A tryptophan lies amid the helices of this binding site, flanked by a leucine and surrounded by charged side chains. The target is the ancillary SecYEG translocon subunit from a Gammaproteobacteria bacterium, possibly just one domain of it, and the binder is a 76-residue minibinder. Every structure and outcome described here was computed, and none was measured.

Target sequence: MEEFESEDQQIQAIKKWWKENGASLLLGLGIGVGALLGWREYLAYQTGHSAEASDLYQTVQTQVASNRLDDEHMRKADTIRNEFADTPYAALVSLAQARHAYENGDAESAIMHLRWAIENSAEADVKHVASLRLARILIAQKQYDEAESVLLGEHPAAFTAGYEELKGDLYVARGEIAQARVAYDKAINAADGNPGRWLLLKRQDLGSVDHS

Starting binder: MSSDEFDRRIAKRFIRELAEEYEEEYGEEMEPEDLREYLEELALEGFLSSEEADYILEVFLEQKAEEKEEEEEEEE

This is the structural model for those sequences.
Amino acid sequence: MEEFESEDQQIQAIKKWWKENGASLLLGLGIGVGALLGWREYLAYQTGHSAEASDLYQTVQTQVASNRLDDEHMRKADTIRNEFADTPYAALVSLAQARHAYENGDAESAIMHLRWAIENSAEADVKHVASLRLARILIAQKQYDEAESVLLGEHPAAFTAGYEELKGDLYVARGEIAQARVAYDKAINAADGNPGRWLLLKRQDLGSVDHS
Amino acid sequence: MSSDEFDRRIAKRFIRELAEEYEEEYGEEMEPEDLREYLEELALEGFLSSEEADYILEVFLEQKAEEKEEEEEEEE
């Protein structure tokens, strides 16, 4: 079509097109704008929610970092866990609550807090730190089957040294010394030339395999 | 062998080896504060748990108390 018949007919075609398609175009723009505003509001909520959790966490941060909470800060930690569970700070305070409970002789509460951190952590590293601490407490409480269940869980290679060391500790506690040697050897190998003195001494104490 | 006996034996050996190294390097006896600072560093670096660090320090403090009692008996 080389052109419309006249300028008036071009204008009428544009007006007709708009009348026929304008509602659909405005609806599409409205949906698009609504999606953008909804997305922006979601991002603003997430930022504000995380900032509230961060601010509250800073009020207890020194005690969390030292893994020592007093009773006043335990109530603040409870607030973080209960109201900001979807933030990484909730799992961090659960680790500190577990230590506090264990230091006060309440192993059952310590286990509960560690299980909460494992189930609700957004951070894989925190989840595996909590799992290793849980296994250590379970071994100390002589709950060996539960400790083994935790230690058989999947984990990144970065945690292999820690998991194998605690498997060694578990086998020692059960009197399974040959398996303890194997586990400690795996832990030492996974430490990539830097196993630490504590682990080395535990392995050395078990000796080598001999004829006895 | 119980895990309690195992852990205590390892802690005593850890302390002995570290105390010997400390005296070789600095020419003086390792004090509880020196051990505490070192254990805190190891825990921050991930070589010990906080629980293990606390246990080792407890064993050392018990050893120091026993040494003091033995010294007082010898002075009589």

The tryptophan is the target's W198. At the start, the binder's I10, A11 and F14 in helix 1, L48 in a loop, and E52 and I56 in helix 3 all packed against it. Binder F6 lay against the target's V172, K202, D205 and L206, while binder carboxylates paired with the target's R99, R136 and R197. Below, all edits are in the binder, and residues numbered above 76 belong to the target. Each variant was made from the running best and compared with it.

S3T with L18F ranked about the same as the start, which remained the running best. Both positions are in helix 1. Serine 3 had packed against A173, whereas threonine only grazed it, and position 18 was at the fringe of R197 with either side chain.

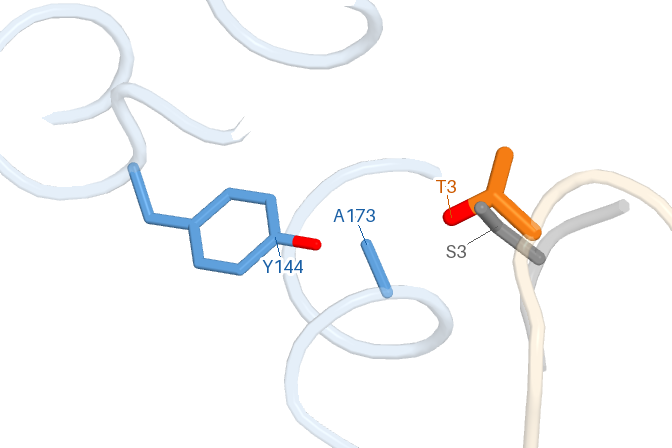
S3T near target Y144 and A173, with the old side chain gray, the new one orange and target residues blue. Here and below, any dashes link polar atoms that lie close in one sampled model; the description keeps to bonds found in a majority of the models.

F14Y with L18Y was predicted to bind better and became the running best. Tyrosine 14 packed against R197, W198 and L201, as phenylalanine had, and tyrosine 18 still only brushed R197. Elsewhere, binder F47 lost contact with G196, and binder D54 lost its salt bridge to R99. These contacts do not explain the gain.

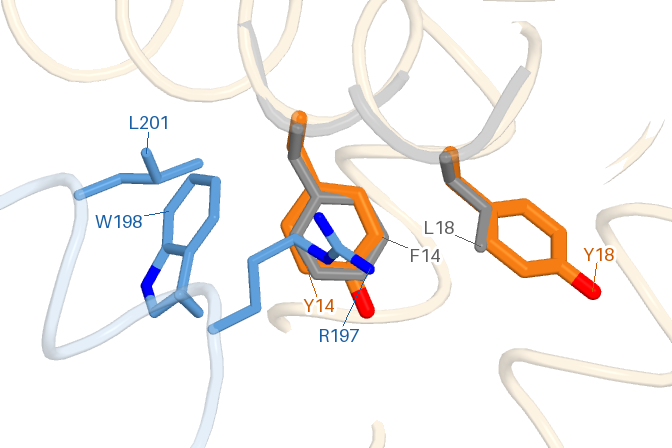
F14Y and L18Y with target R197, W198 and L201.

I10M with Y14P ranked far worse, and no reliable complex emerged. I10 had packed against W198, L201, K202 and D205, and Y14 against R197, W198 and L201. Proline removes the ring and cannot donate the backbone hydrogen bond a helix needs, making it the likelier cause, although methionine may have contributed.

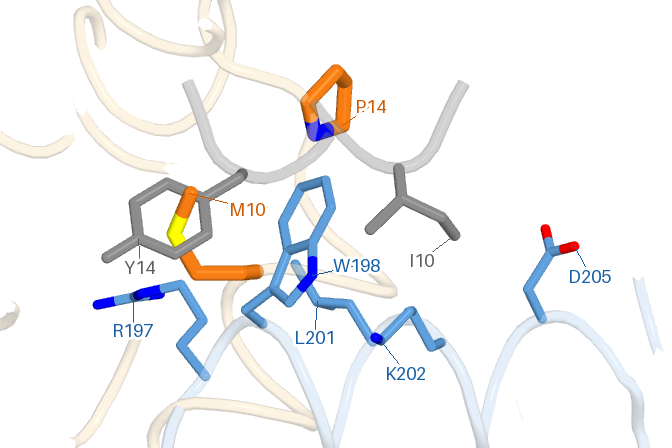
I10M and Y14P laid onto the earlier pose, with target R197, W198, L201, K202 and D205.

Combining I10V, Y18V, S49T and I56L left predicted binding essentially unchanged, and the edits were not kept. Valine 10 retained isoleucine's partners, and leucine 56 stayed on W198. Valine 18 and threonine 49, the latter in the loop, turned glancing contacts into packing against R197 and R136, respectively, without a net benefit.

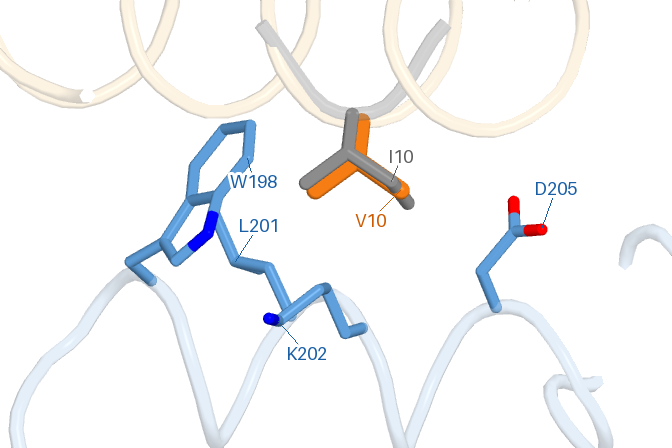
I10V with target W198, L201, K202 and D205.

The predicted effect of I10V, E51V, E52F and Y55H was strongly negative, leaving the binder without a dependable placement. In helix 3, E51 had only skimmed R136, and Y55 had only skimmed W198, but E52 had both packed against W198 and hydrogen-bonded to it. Phenylalanine cannot make that bond and brings a bulky ring into charged surroundings. This makes E52F a suspect, though the edits cannot be separated.

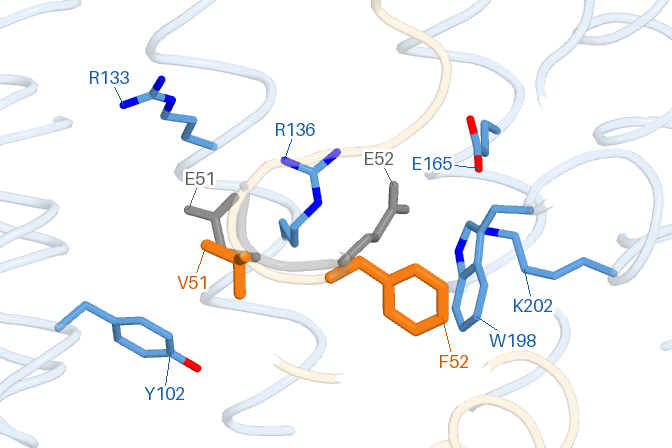
E52F and E51V laid onto the earlier pose, with target Y102, R133, R136, E165, W198 and K202.

R13V, Y18E, S49D and Y55M together were computed to be highly unfavorable, and the binding mode became uncertain. Positions 18, 49 and 55 had made only marginal contacts. R13, in helix 1, had laid its long side chain against L201 and hydrogen-bonded to Q204. Valine is short, nonpolar and less suited to helices, so this edit plausibly contributed.

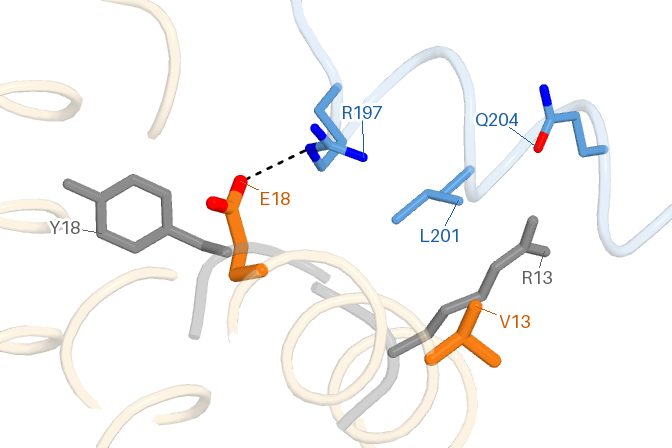
R13V and Y18E with target R197, L201 and Q204.

S3I with E52F ranked far worse, again without a trustworthy complex. Serine 3 had rested against A173 at the edge of the site, while E52 had hydrogen-bonded to W198. Both variants containing E52F thus fared badly, suggesting that a large nonpolar ring does not suit position 52.

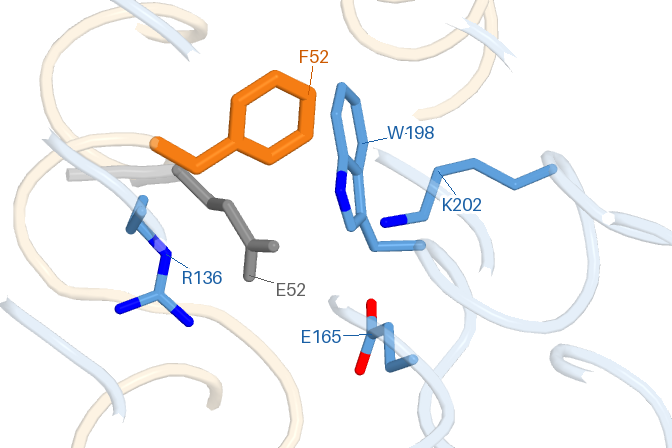
E52F laid onto the earlier pose, with target R136, E165, W198 and K202.

I10V with E17D was predicted to weaken binding. Valine 10 again kept the same partners. E17, in helix 1, had formed a salt bridge with R197, but aspartate, one methylene shorter, made only faint contact with R197 and L201. Since I10V had been tolerated in another combination, lost reach at position 17 is the more probable explanation.

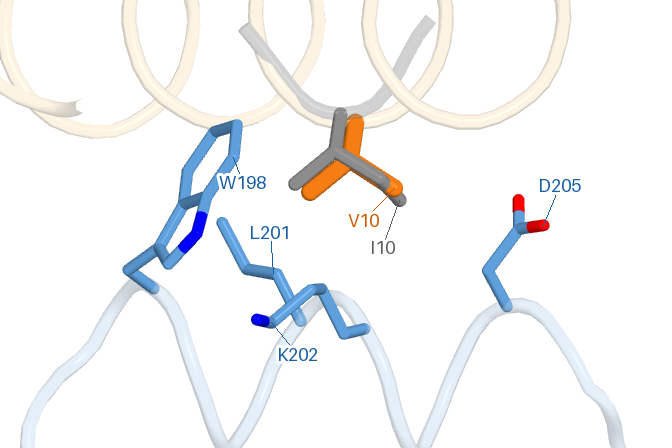
I10V with target W198, L201, K202 and D205.

D7L with E52D ranked better, and both edits were carried forward. In helix 1, aspartate 7 had hardly reached W198, whereas leucine packed against it, a natural pairing of nonpolar surfaces. Aspartate 52 kept the packing and hydrogen bond to W198, formed a salt bridge with R136 and no longer lay near the like charge of D169, though E165 remained close. Binder F6 also reached Y184, and binder E51 paired with R133. Either edit, or both, could account for the improvement.

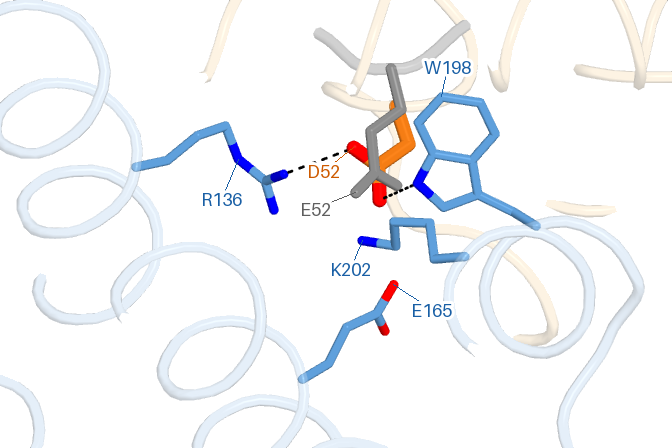
E52D with target R136, E165, W198 and K202.

F6W with E17I had no clear predicted effect and was set aside. Tryptophan 6 kept phenylalanine's contacts with V172, Y184, K202, D205 and L206, and added a hydrogen bond to D205. Isoleucine 17 traded the R197 salt bridge for packing against L201, and binder R13 lost its hydrogen bond to Q204. Gains and losses may have cancelled, but the salt bridge appeared replaceable.

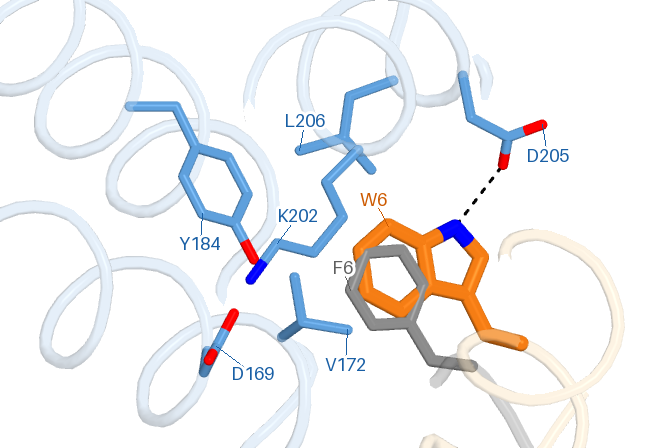
F6W with target D169, V172, Y184, K202, D205 and L206.

S3L, E37Y, S50E and Y55F were together predicted to strengthen binding, giving a new running best. Where serine 3 had touched only A173, leucine also covered D169 and V172. Serine 50, in helix 3, had lacked a stable partner in the previous running best, whereas glutamate formed a salt bridge with R99. Phenylalanine 55 packed against W198 as tyrosine had, and position 37, in helix 2, made no lasting target contact either way. The new contacts suggest positions 3 and 50 as the source of the gain, although neither was tested alone.

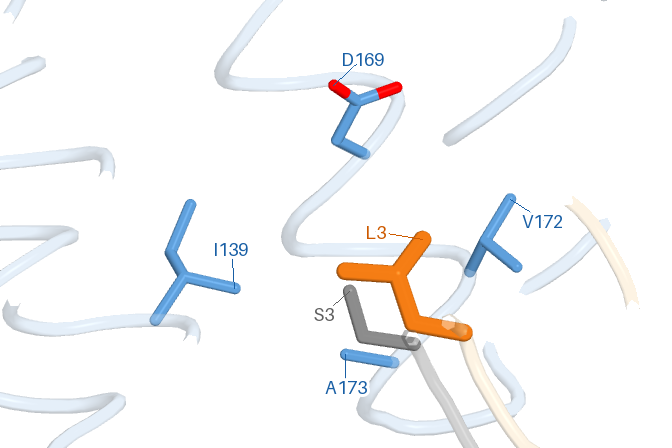
S3L with target I139, D169, V172 and A173.

Y14F with D54E ranked level with the running best and was not adopted. Either ring at position 14 packed against R197, W198 and L201, suggesting that the hydroxyl mattered little here. In helix 3, aspartate 54 had only grazed R99. Glutamate formed salt bridges with the target's R68 and R99 but also approached the like charge of E103, which may have offset them.

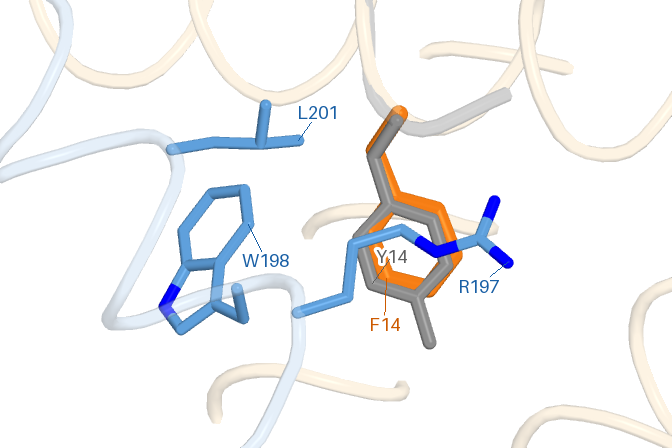
Y14F with target R197, W198 and L201.

Y14V with D52T was predicted to bind much worse. Valine 14 lost contact with R197 and scarcely reached W198 and L201. Threonine 52 still packed against W198 but lost both the hydrogen bond to it and the salt bridge to R136. Helix 1 also lost contacts at A11, R13 and E21, though L7 gained one with K202. Removing the ring and the carboxylate probably loosened the hold on W198 from two sides.

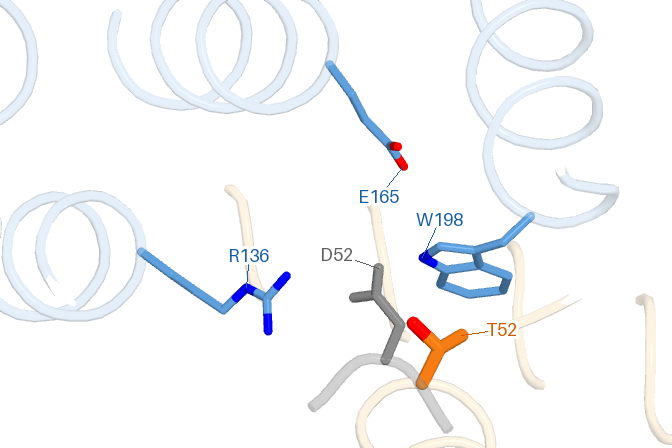
D52T with target R136, E165 and W198.

For L3K, I10L, E17H and F47M, the predicted effect was sharply negative, and no convincing arrangement was found. Previously, L3 had covered D169, V172 and A173, I10 had packed beside W198 and L201, E17 had paired with R197, and the loop residue F47 had rested on N194. With charge or shape altered at all these places, no single cause can be identified.

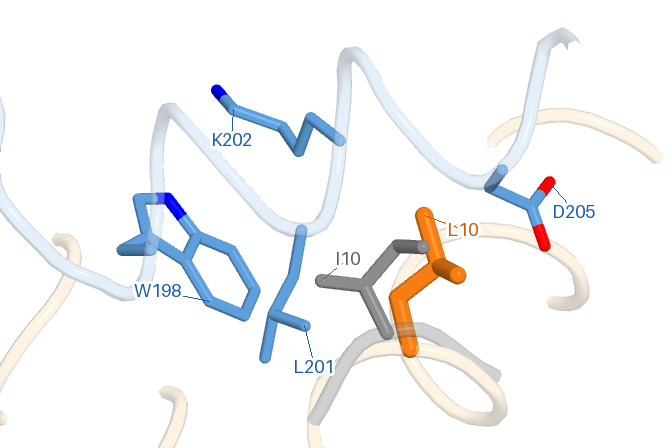
I10L laid onto the earlier pose, with target W198, L201, K202 and D205.

E17Q with I56L was computed to be neutral, so the running best stood. Glutamine 17 replaced the salt bridge to R197 with a hydrogen bond, and leucine 56 packed against W198 like isoleucine. Glutamine matches glutamate's length, which suggests that maintaining a contact mattered more than charge at position 17.

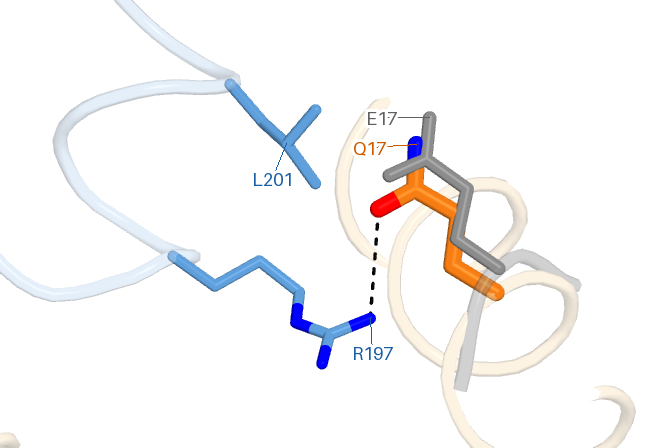
E17Q with target R197 and L201.

I10V, S49T, I56L and K68G made no appreciable difference to the ranking and were dropped. Valine 10 and leucine 56 preserved their packing, and threonine 49 hydrogen-bonded to R136 just as serine had. Binder position 68, in helix 3, had no persistent target contact before or after.

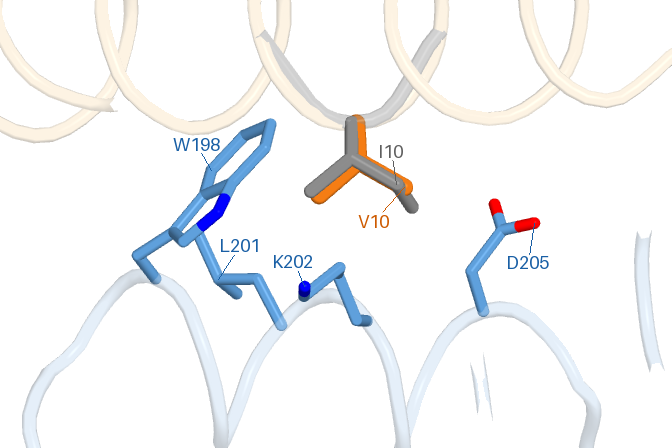
I10V with target W198, L201, K202 and D205.

L3S with D52E, restoring two starting residues, ranked worse. Serine 3 kept A173 but gave up D169 and V172. Glutamate 52 retained its bonds to R136 and W198 and added a salt bridge to K202, yet it again lay near D169 as well as E165. Binder F6 also lost contact with Y184. Reduced packing and added repulsion could each explain the decline.

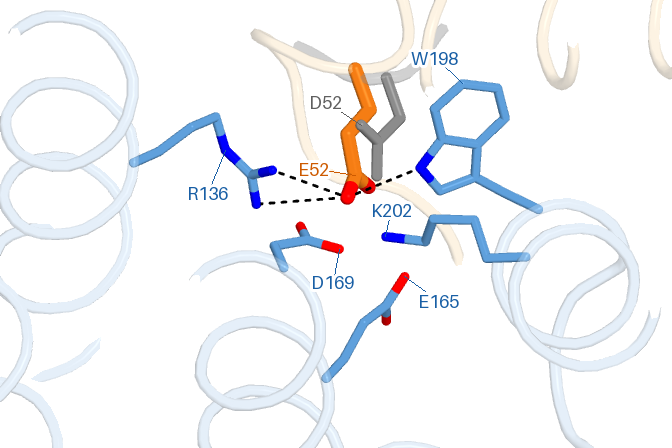
D52E with target R136, E165, D169, W198 and K202.

The best design overall therefore carried S3L, D7L, F14Y, L18Y, E37Y, S50E, E52D and Y55F. It ranked far better than the start, with a confidently predicted interface.

Final binder: MSLDEFLRRIAKRYIREYAEEYEEEYGEEMEPEDLRYYLEELALEGFLSEEDADFILEVFLEQKAEEKEEEEEEEE

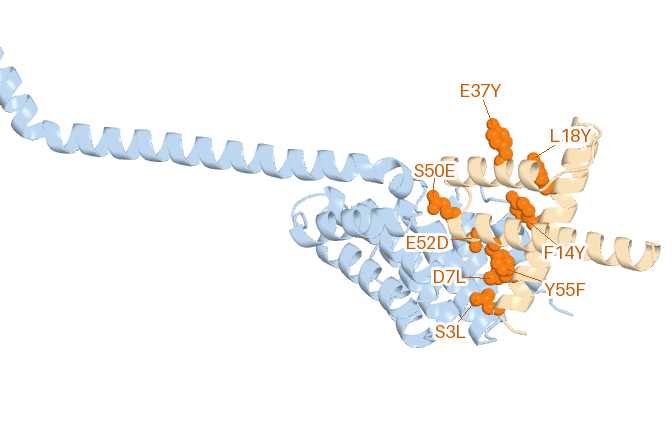
The whole final complex, with the target pale blue, the binder pale orange and side chains that differ from the start as orange spheres.

For this target, the predictions favor enclosing W198 with nonpolar side chains from two binder helices: leucine at 7, isoleucine or valine at 10, an aromatic ring at 14 and 55, and isoleucine or leucine at 56. Toward V172, they favor leucine at 3 and an aromatic residue at 6. Position 52 appears best served by aspartate, which bonds to both W198 and R136 while staying clear of D169. Around this core, the preferred design places glutamates at 50 and 51 against R99, R133 and R136, keeps arginine at 13 for L201 and Q204, and uses a side chain at 17 that reaches R197 or L201.

The substitutions to avoid, though all were tested in combinations, are proline or valine at 14, phenylalanine or threonine at 52, valine at 13 and aspartate at 17. Extra salt bridges near the target's own acidic residues did not reliably improve predicted binding.